The target was a bacterial DUF4325 domain-containing protein.

Target sequence: MIIQLNKFGTTLTSRQDGKEACNAYSSTLGSVADNEEIKIDFDGVVTFTPSWADEFITPILKIYGNRVKLMSTNNPSVNATLKLLAKIG

Starting nanobody (VHH): QVQLQESGGGSVQAGGSLTLSCAASGYDFSDYPYGWFRQAPGKENEGVAAILAEEGYTTYADSVKGRFTISRDNAKDTVYLRMNSLKPEDTAIYYCASLGDDYFDDDDDDYWGQGTQVTVSS

Co-folded model of the target and the binder:
Amino acid sequence: MIIQLNKFGTTLTSRQDGKEACNAYSSTLGSVADNEEIKIDFDGVVTFTPSWADEFITPILKIYGNRVKLMSTNNPSVNATLKLLAKIG
Amino acid sequence: QVQLQESGGGSVQAGGSLTLSCAASGYDFSDYPYGWFRQAPGKENEGVAAILAEEGYTTYADSVKGRFTISRDNAKDTVYLRMNSLKPEDTAIYYCASLGDDYFDDDDDDYWGQGTQVTVSS
């Protein structure tokens, strides 16, 4: 399964929007096979903040663990946000 | 080359307050995210708070939420950490860092200050 974050917009900044995106995707996540990887695609995202990410990425990591793969990008906002989430917990 | 200099550390009684400052030089301050990190004796470095370049969005470690506030002053090229309700477990060397875009690759383009000691007595 690939989750394309740009389908939620290019400016992913609001905690409330992140929570709503996670809730909206929960039924689709529920259909993932037990050994299926969940890939998160940052392509097309312009701004990605810790507030949005903490409401979307963090719950998915808690539920699915090592099955979650964060796809690489050169976007500075995404890199900074993921670095902060990894170091601040 | 980027240079970061922390100041404002010291000793304080539990329940007290301190404000740390981090002066940045050598590049465009407003283009970068900044973070405060800490390392207690015998412990690994942990992130405390961060502030993004865009819109100044902030995040905090659970252990400091509601007690610490990160802010930035782009006119002074300075990042602040206001620490309230300090506890002995907040005792550590606190580091300011400018955060690069290297999460997904092996290059390290973060820049770190030398650190400032915060000691909280019970």

All structures and effects on binding described here came from computational prediction, and none was measured.

## Round 1: position 110

The first replacement was D to E at position 110, in the binder's CDR3 (numbered sequentially along the chain). The starting design had no reliable docked pose, so the contacts of D110 were unknown. Predicted affinity came out flat, and the starting design was retained. E110 lay against target K83 and formed salt bridges with it and K87. An acid suits these lysines, but the longer one brought no evident advantage.

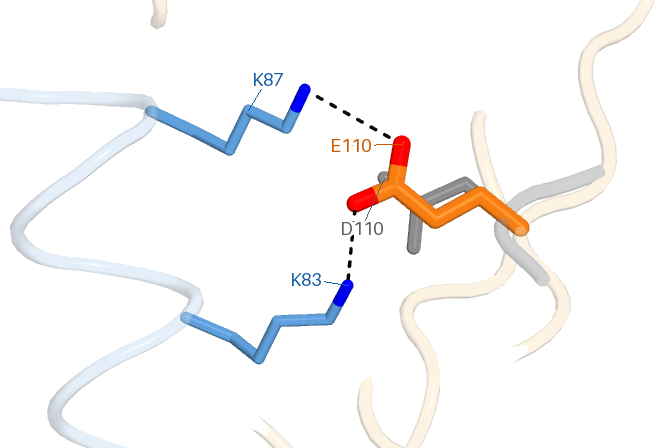
D to E at position 110 near target K83 and K87, with the old binder laid onto the new pose (old side chain gray, new one orange, target residues blue). The close-ups each come from a single predicted structure, whose polar contacts are dashed; the text counts only contacts that most of the models share.

## Round 2: positions 99 and 100

Two CDR3 replacements came together, L to F at position 99 and G to A at position 100, neither old residue having known contacts. The variant was predicted to bind less avidly than the starting design and was dropped. Its placement was also uncertain, and neither replacement could be singled out.

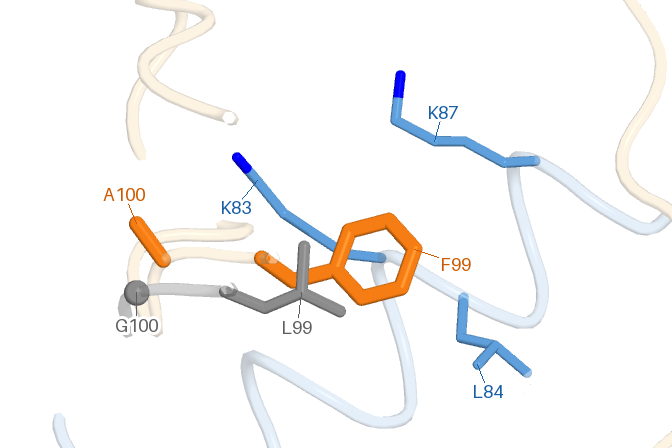
L to F at position 99 and G to A at position 100, with target K83, L84 and K87.

## Round 3: position 104

Next came F to S at position 104, in CDR3, where the old ring's partners were unknown. With serine introduced, predicted affinity fell. No dependable pose emerged, so the loss of a large hydrophobic side chain was only a possible reason.

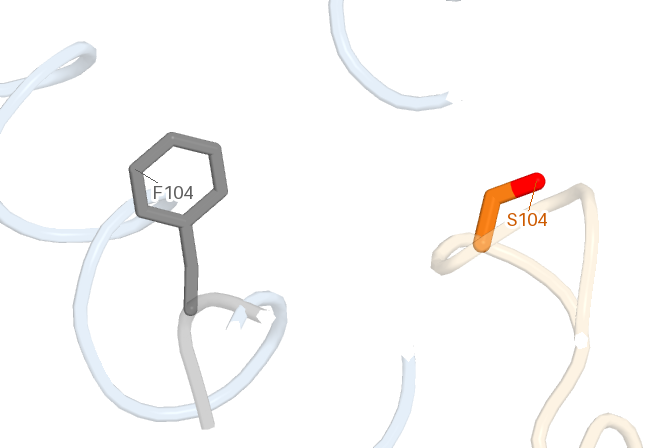
F to S at position 104, with the old binder laid onto the new pose and no target residue close enough to draw.

## Round 4: positions 52 and 104

This round paired L to F at position 52, in CDR2, with F to Y at position 104, again with no established contacts to lose. Checked in silico, the pair looked like a downgrade and was discarded. Both replacements added bulk, but without a trustworthy pose the cause remained open.

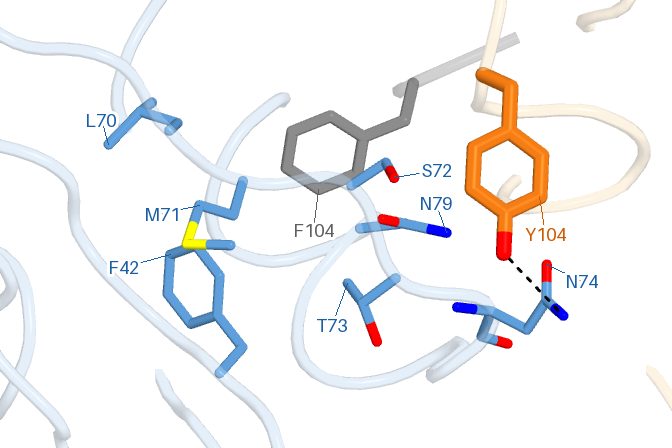
F to Y at position 104, with target F42, L70 to N74, and N79.

## Round 5: positions 59 and 102

The replacements were T to S at position 59, in CDR2, and D to T at position 102, in CDR3. Neither old residue could be placed on the target. As a result of the pair, predicted affinity was neither gained nor lost, and it was not kept. S59 grazed target L84 and I88, while T102 hydrogen-bonded to target K83, apparently to no net benefit.

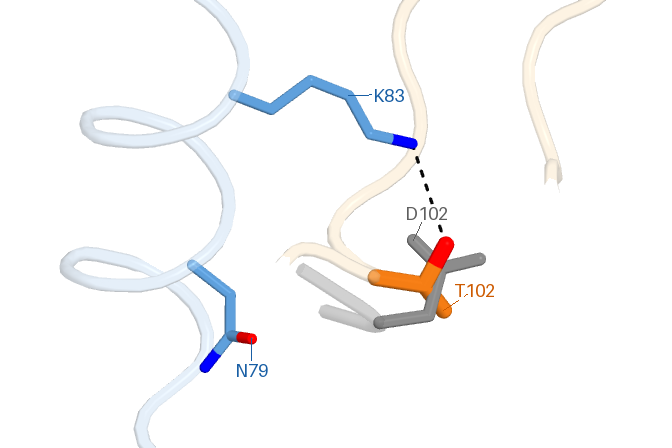
D to T at position 102, with target N79 and K83.

## Round 6: position 104

The binder's F104, its contacts still undefined, was changed again: F to V at position 104. The affinity prediction read level, so the starting design stayed. V104 rested against target L70, a strand residue. Since valine was tolerated and serine was not, hydrophobic character may have mattered here.

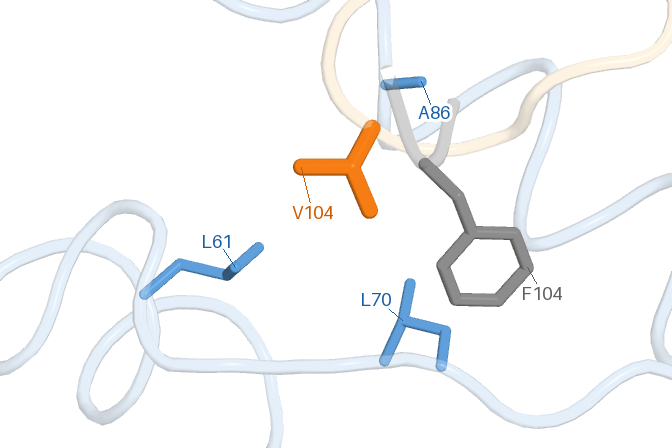
F to V at position 104 near target L61, L70 and A86, with the old binder laid onto the new pose.

## Round 7: position 103

Y to L at position 103 removed a CDR3 aromatic ring whose partners were not known. This variant was expected to bind less avidly than the starting design and was set aside. It could not be docked with confidence, so no contact explained the decline.

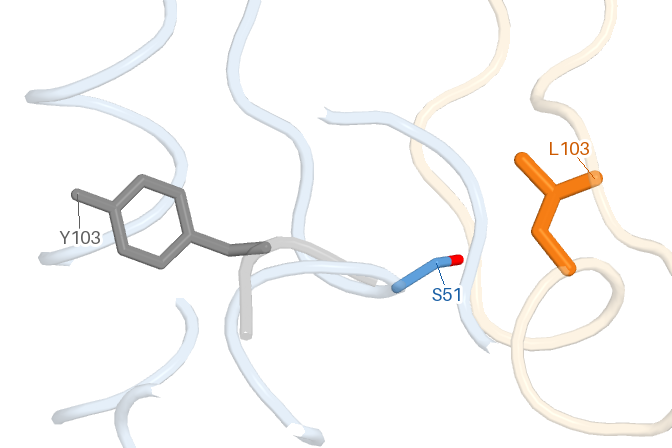
Y to L at position 103 near target S51, with the old binder laid onto the new pose.

## Round 8: positions 50 and 99

A to G at position 50, in CDR2, was combined with L to F at position 99. Neither old residue had a defined place at the interface. With the two introduced, predicted affinity rose sharply, and the variant became the best design so far.

The binder now had a credible pose. F99 lay against K83, L84 and K87 on a target helix, while G50 only brushed target L84 and I88. An aromatic ring can cover both a leucine and the hydrocarbon stems of lysines, and removing the alanine methyl may have made room. This round alone could not divide the credit.

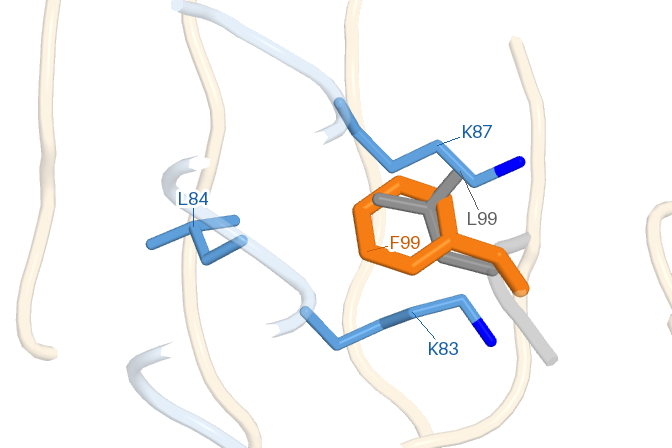
L to F at position 99 near target K83, L84 and K87, with the old binder laid onto the new pose.

## Round 9: position 99

F to L at position 99 restored the original residue while keeping G50. The ring had been touching target K83, L84 and K87. In silico, the reversal looked like a step down, so F99 stayed.

L99 made only glancing contact with target K83 and L84. Binder D110 gained a salt bridge to target K83, but binder Y57 left target P50, and binder D101 lost its backbone hydrogen bond to target A80. This isolated a contribution from phenylalanine alongside G50, perhaps because its broad ring steadied the whole pose.

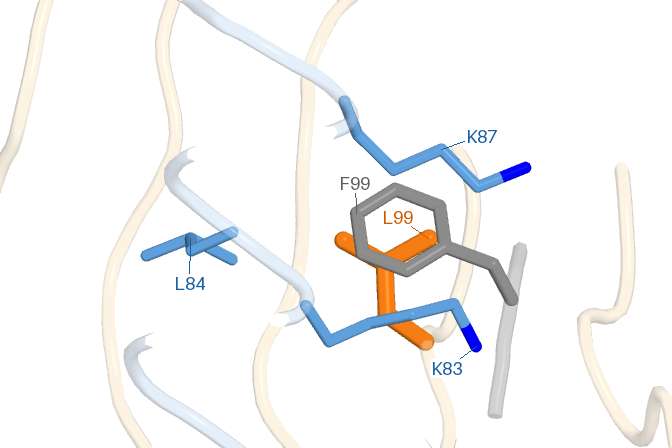
F to L at position 99, with target K83, L84 and K87.

## Round 10: position 33

P to I at position 33 altered a CDR1 residue that had no consistent contact with the target. The replacement produced a large gain in predicted affinity and was carried forward.

I33 nestled against target A80, K83 and L84, and the backbone of binder G100 gained a hydrogen bond to target K83. Binder L52 lost contact with target P50, and binder F99 with target K83 and L84. The branched hydrophobic side chain probably covered a nonpolar stretch of helix that proline had left unused.

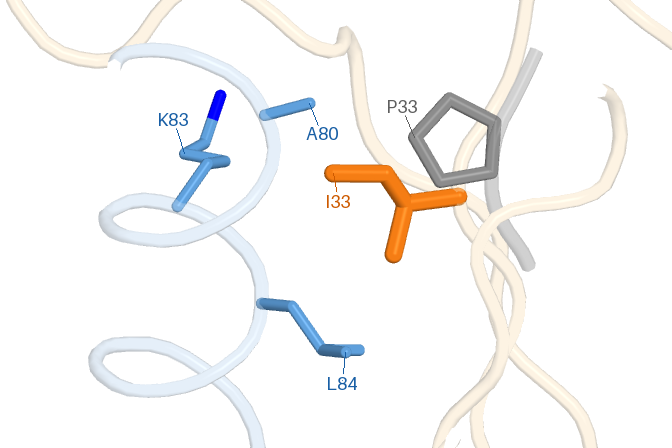
P to I at position 33, with target A80, K83 and L84.

## Round 11: position 103

The replacement was Y to V at position 103. The tyrosine now touched target L70, N79, L82, K83 and A86, with a backbone hydrogen bond to N79. Predicted affinity dropped steeply, and Y103 was retained.

V103 still bonded to target N79 through the backbone but packed only against L82 and K83. Binder D102 gained contacts with target N79, while binder D101 lost packing on target A80, and binder F104 lost its hold on target T73 and N79. Valine was probably too short to span from the helix to the strand at L70.

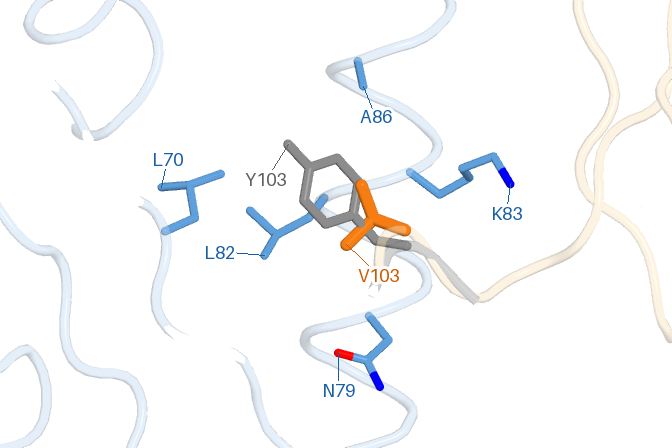
Y to V at position 103, with target L70, N79, L82, K83 and A86.

## Round 12: position 58

T to Y at position 58 enlarged a CDR2 residue that only skimmed target P50 and L84. The variant was predicted to bind about as well as the best design so far and was not adopted. Y58 skimmed the same residues, suggesting that the ring found no additional surface to cover.

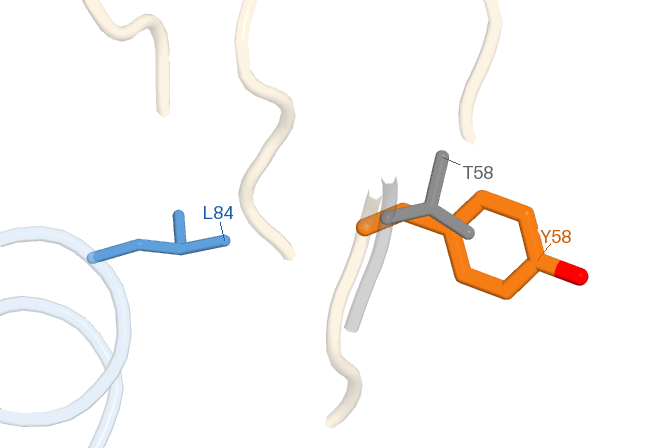
T to Y at position 58, with target L84.

## Round 13: positions 102 and 110

D to N at position 102 came with D to Y at position 110. D102 had lightly touched target N79 and K83, and D110 had formed a salt bridge with target K87. With both introduced, modelled affinity fell, and the aspartates stayed.

N102 made a backbone hydrogen bond to target K83, but Y110 had no lasting contact, and binder D106 lost its salt bridge to target K83. Weaker charge pairing with the lysines was a plausible cause, though the two replacements were not separated.

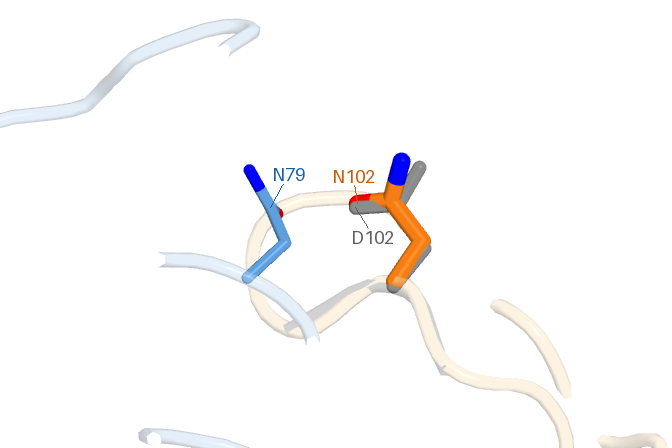
D to N at position 102, with target N79.

## Round 14: position 101

D to R at position 101 reversed a charge in CDR3. The aspartate had rested on target A80 and shared a backbone-to-backbone hydrogen bond with it. Computationally this looked like an upgrade, and it became the best design so far.

R101 made the same contacts, so they did not explain the gain. Arginine might have eased repulsion within the binder's very acidic loop, but that remained conjecture.

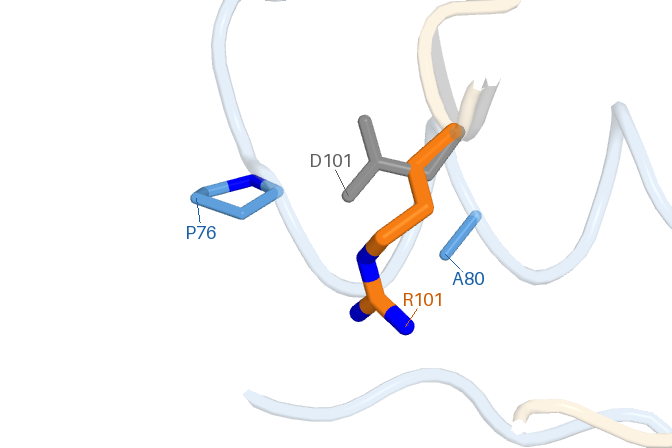
D to R at position 101, with target P76 and A80.

## Round 15: position 99

F to Q at position 99 put a polar side chain where the ring had been leaning on target K87. As a result, a great deal of predicted affinity was lost, and F99 was kept.

Q99 touched both K83 and K87 of the target. Binder F104 gained packing on target N79, and the salt bridge to target K83 passed from binder D106 to D108. These contacts did not account for so large a loss. As leucine had also fared worse, the position seemed to favor a rigid aromatic ring.

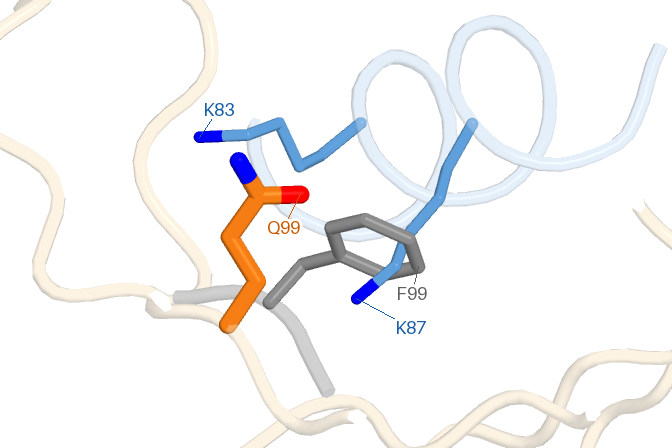
F to Q at position 99, with target K83 and K87.

## Round 16: position 103

Y to V at position 103 was tried again, now alongside R101. The tyrosine still touched target L70, N79, L82, K83 and A86, and its backbone bonded to N79. The affinity prediction pointed down, and the variant was dropped.

V103 reached only target L82 and K83. Binder D102 and F104 made new contacts with target N79 but lost their backbone hydrogen bonds, to target K83 and N79 respectively, and F104 left target T73. The smaller side chain again seemed to unsettle its neighbors.

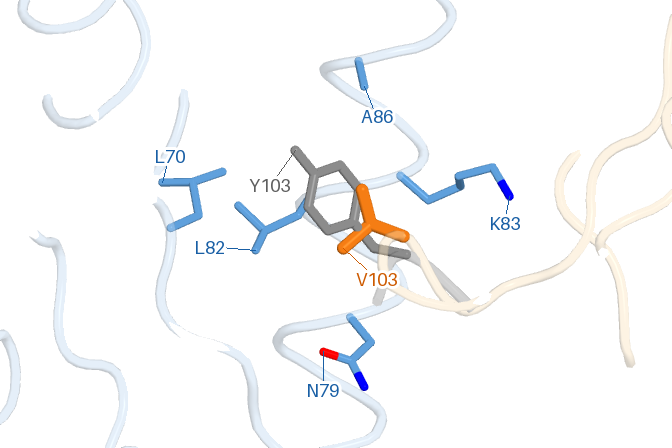
Y to V at position 103 in the R101 design, with target L70, N79, L82, K83 and A86.

## Round 17: position 57

Y to F at position 57 removed the hydroxyl from a CDR2 ring that sat against target T49 and P50. The variant was expected to bind about as well as the best design so far, so Y57 remained. F57 kept both contacts, implying that the ring did the work and the hydroxyl added little.

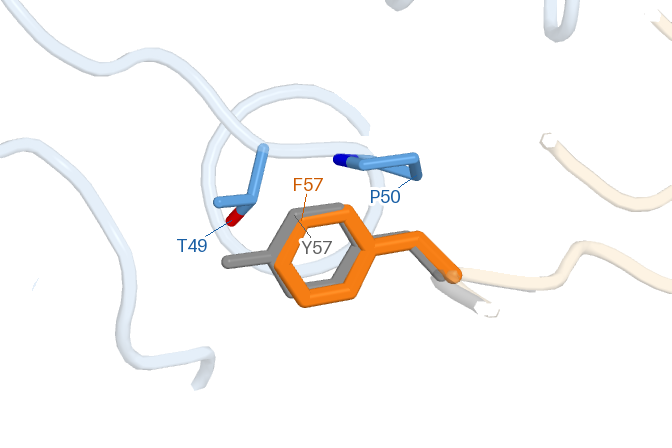
Y to F at position 57, with target T49 and P50.

## Round 18: position 103

Y to T at position 103 placed a small polar residue where tyrosine met target L70, N79, L82, K83 and A86. With threonine introduced, predicted affinity fell greatly, and Y103 stayed.

T103 made only a backbone hydrogen bond to target K83. Binder F104 and D106 gained contacts with that lysine, but binder R101 and D102 lost their backbone bonds to the target, and F104 left target M71. Leucine, valine and threonine had all done worse than tyrosine, suggesting that a large ring anchored the loop.

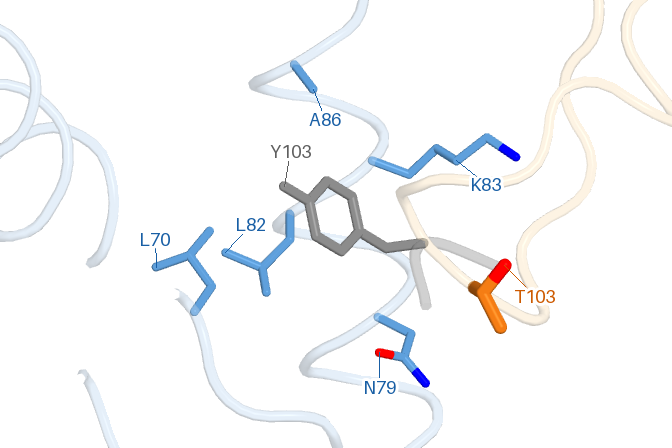
Y to T at position 103, with target L70, N79, L82, K83 and A86.

## Round 19: position 100

G to P at position 100 changed a CDR3 residue whose backbone hydrogen-bonded to target K83. Checked in silico, it looked like a major downgrade and was not kept.

P100 had no stable contact with the target, and the salt bridge from binder D106 to target K83 disappeared. Proline's constrained backbone probably could not adopt the loop shape that glycine allowed.

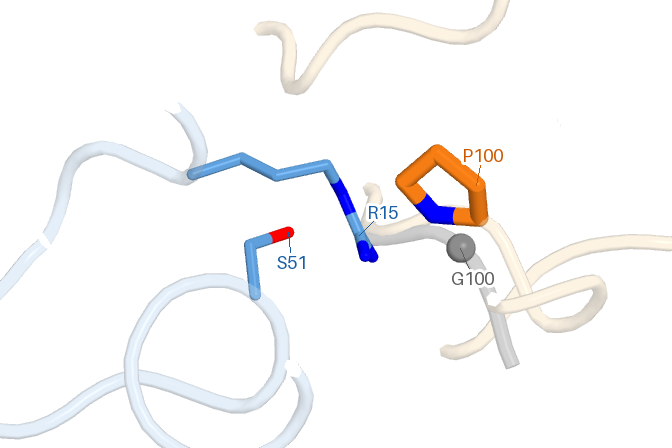
G to P at position 100 near target R15 and S51, with the old binder laid onto the new pose.

## The final design

The best design overall came from round 14. It carried P to I at position 33, A to G at position 50, L to F at position 99 and D to R at position 101. It had a confidently modelled interface and was predicted to bind far better than the starting nanobody.

Final sequence: QVQLQESGGGSVQAGGSLTLSCAASGYDFSDYIYGWFRQAPGKENEGVAGILAEEGYTTYADSVKGRFTISRDNAKDTVYLRMNSLKPEDTAIYYCASFGRDYFDDDDDDYWGQGTQVTVSS

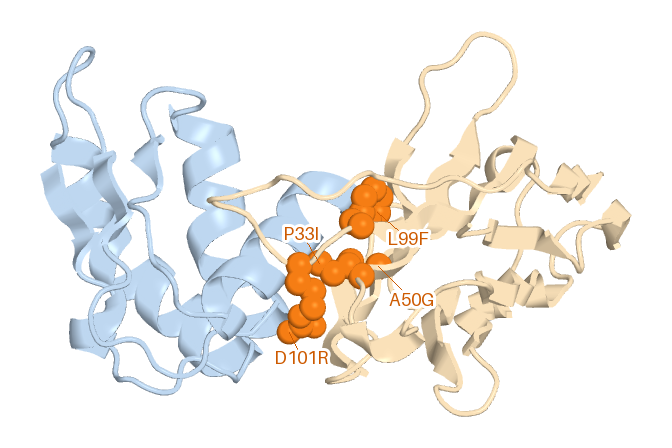
The final complex, with the target pale blue, the binder pale orange and the side chains that differ from the start as orange spheres.

## What the predictions favored

The predictions favored hydrophobic coverage of the target's helix from N79 to I88, extending to the strand and loop from L70 to T73. On the binder, that meant tyrosine at 103 spanning helix and strand, phenylalanine at 99 against target K87, and isoleucine at 33 over target A80, K83 and L84. Binder F104 covered target L70 to T73 and L82, although valine was tolerated there in the starting design. Either tyrosine or phenylalanine served at 57, against target T49 and P50. Binder F37, L52 and T59 also touched the helix but were never tested alone.

Polar contacts completed the modelled interface. The binder's backbone at 100 to 104 hydrogen-bonded to target N79, A80 and K83, with glycine favored at 100 and arginine preferred to aspartate at 101. Binder D106 and D110 paired with target K83 and K87. In the framework, the untested K65 paired with target D54 but lay near the like-charged R15.

The predictions argued against smaller, non-aromatic residues at binder positions 99 and 103, serine at 104, proline at 100, and removing the acids at 102 and 110 together.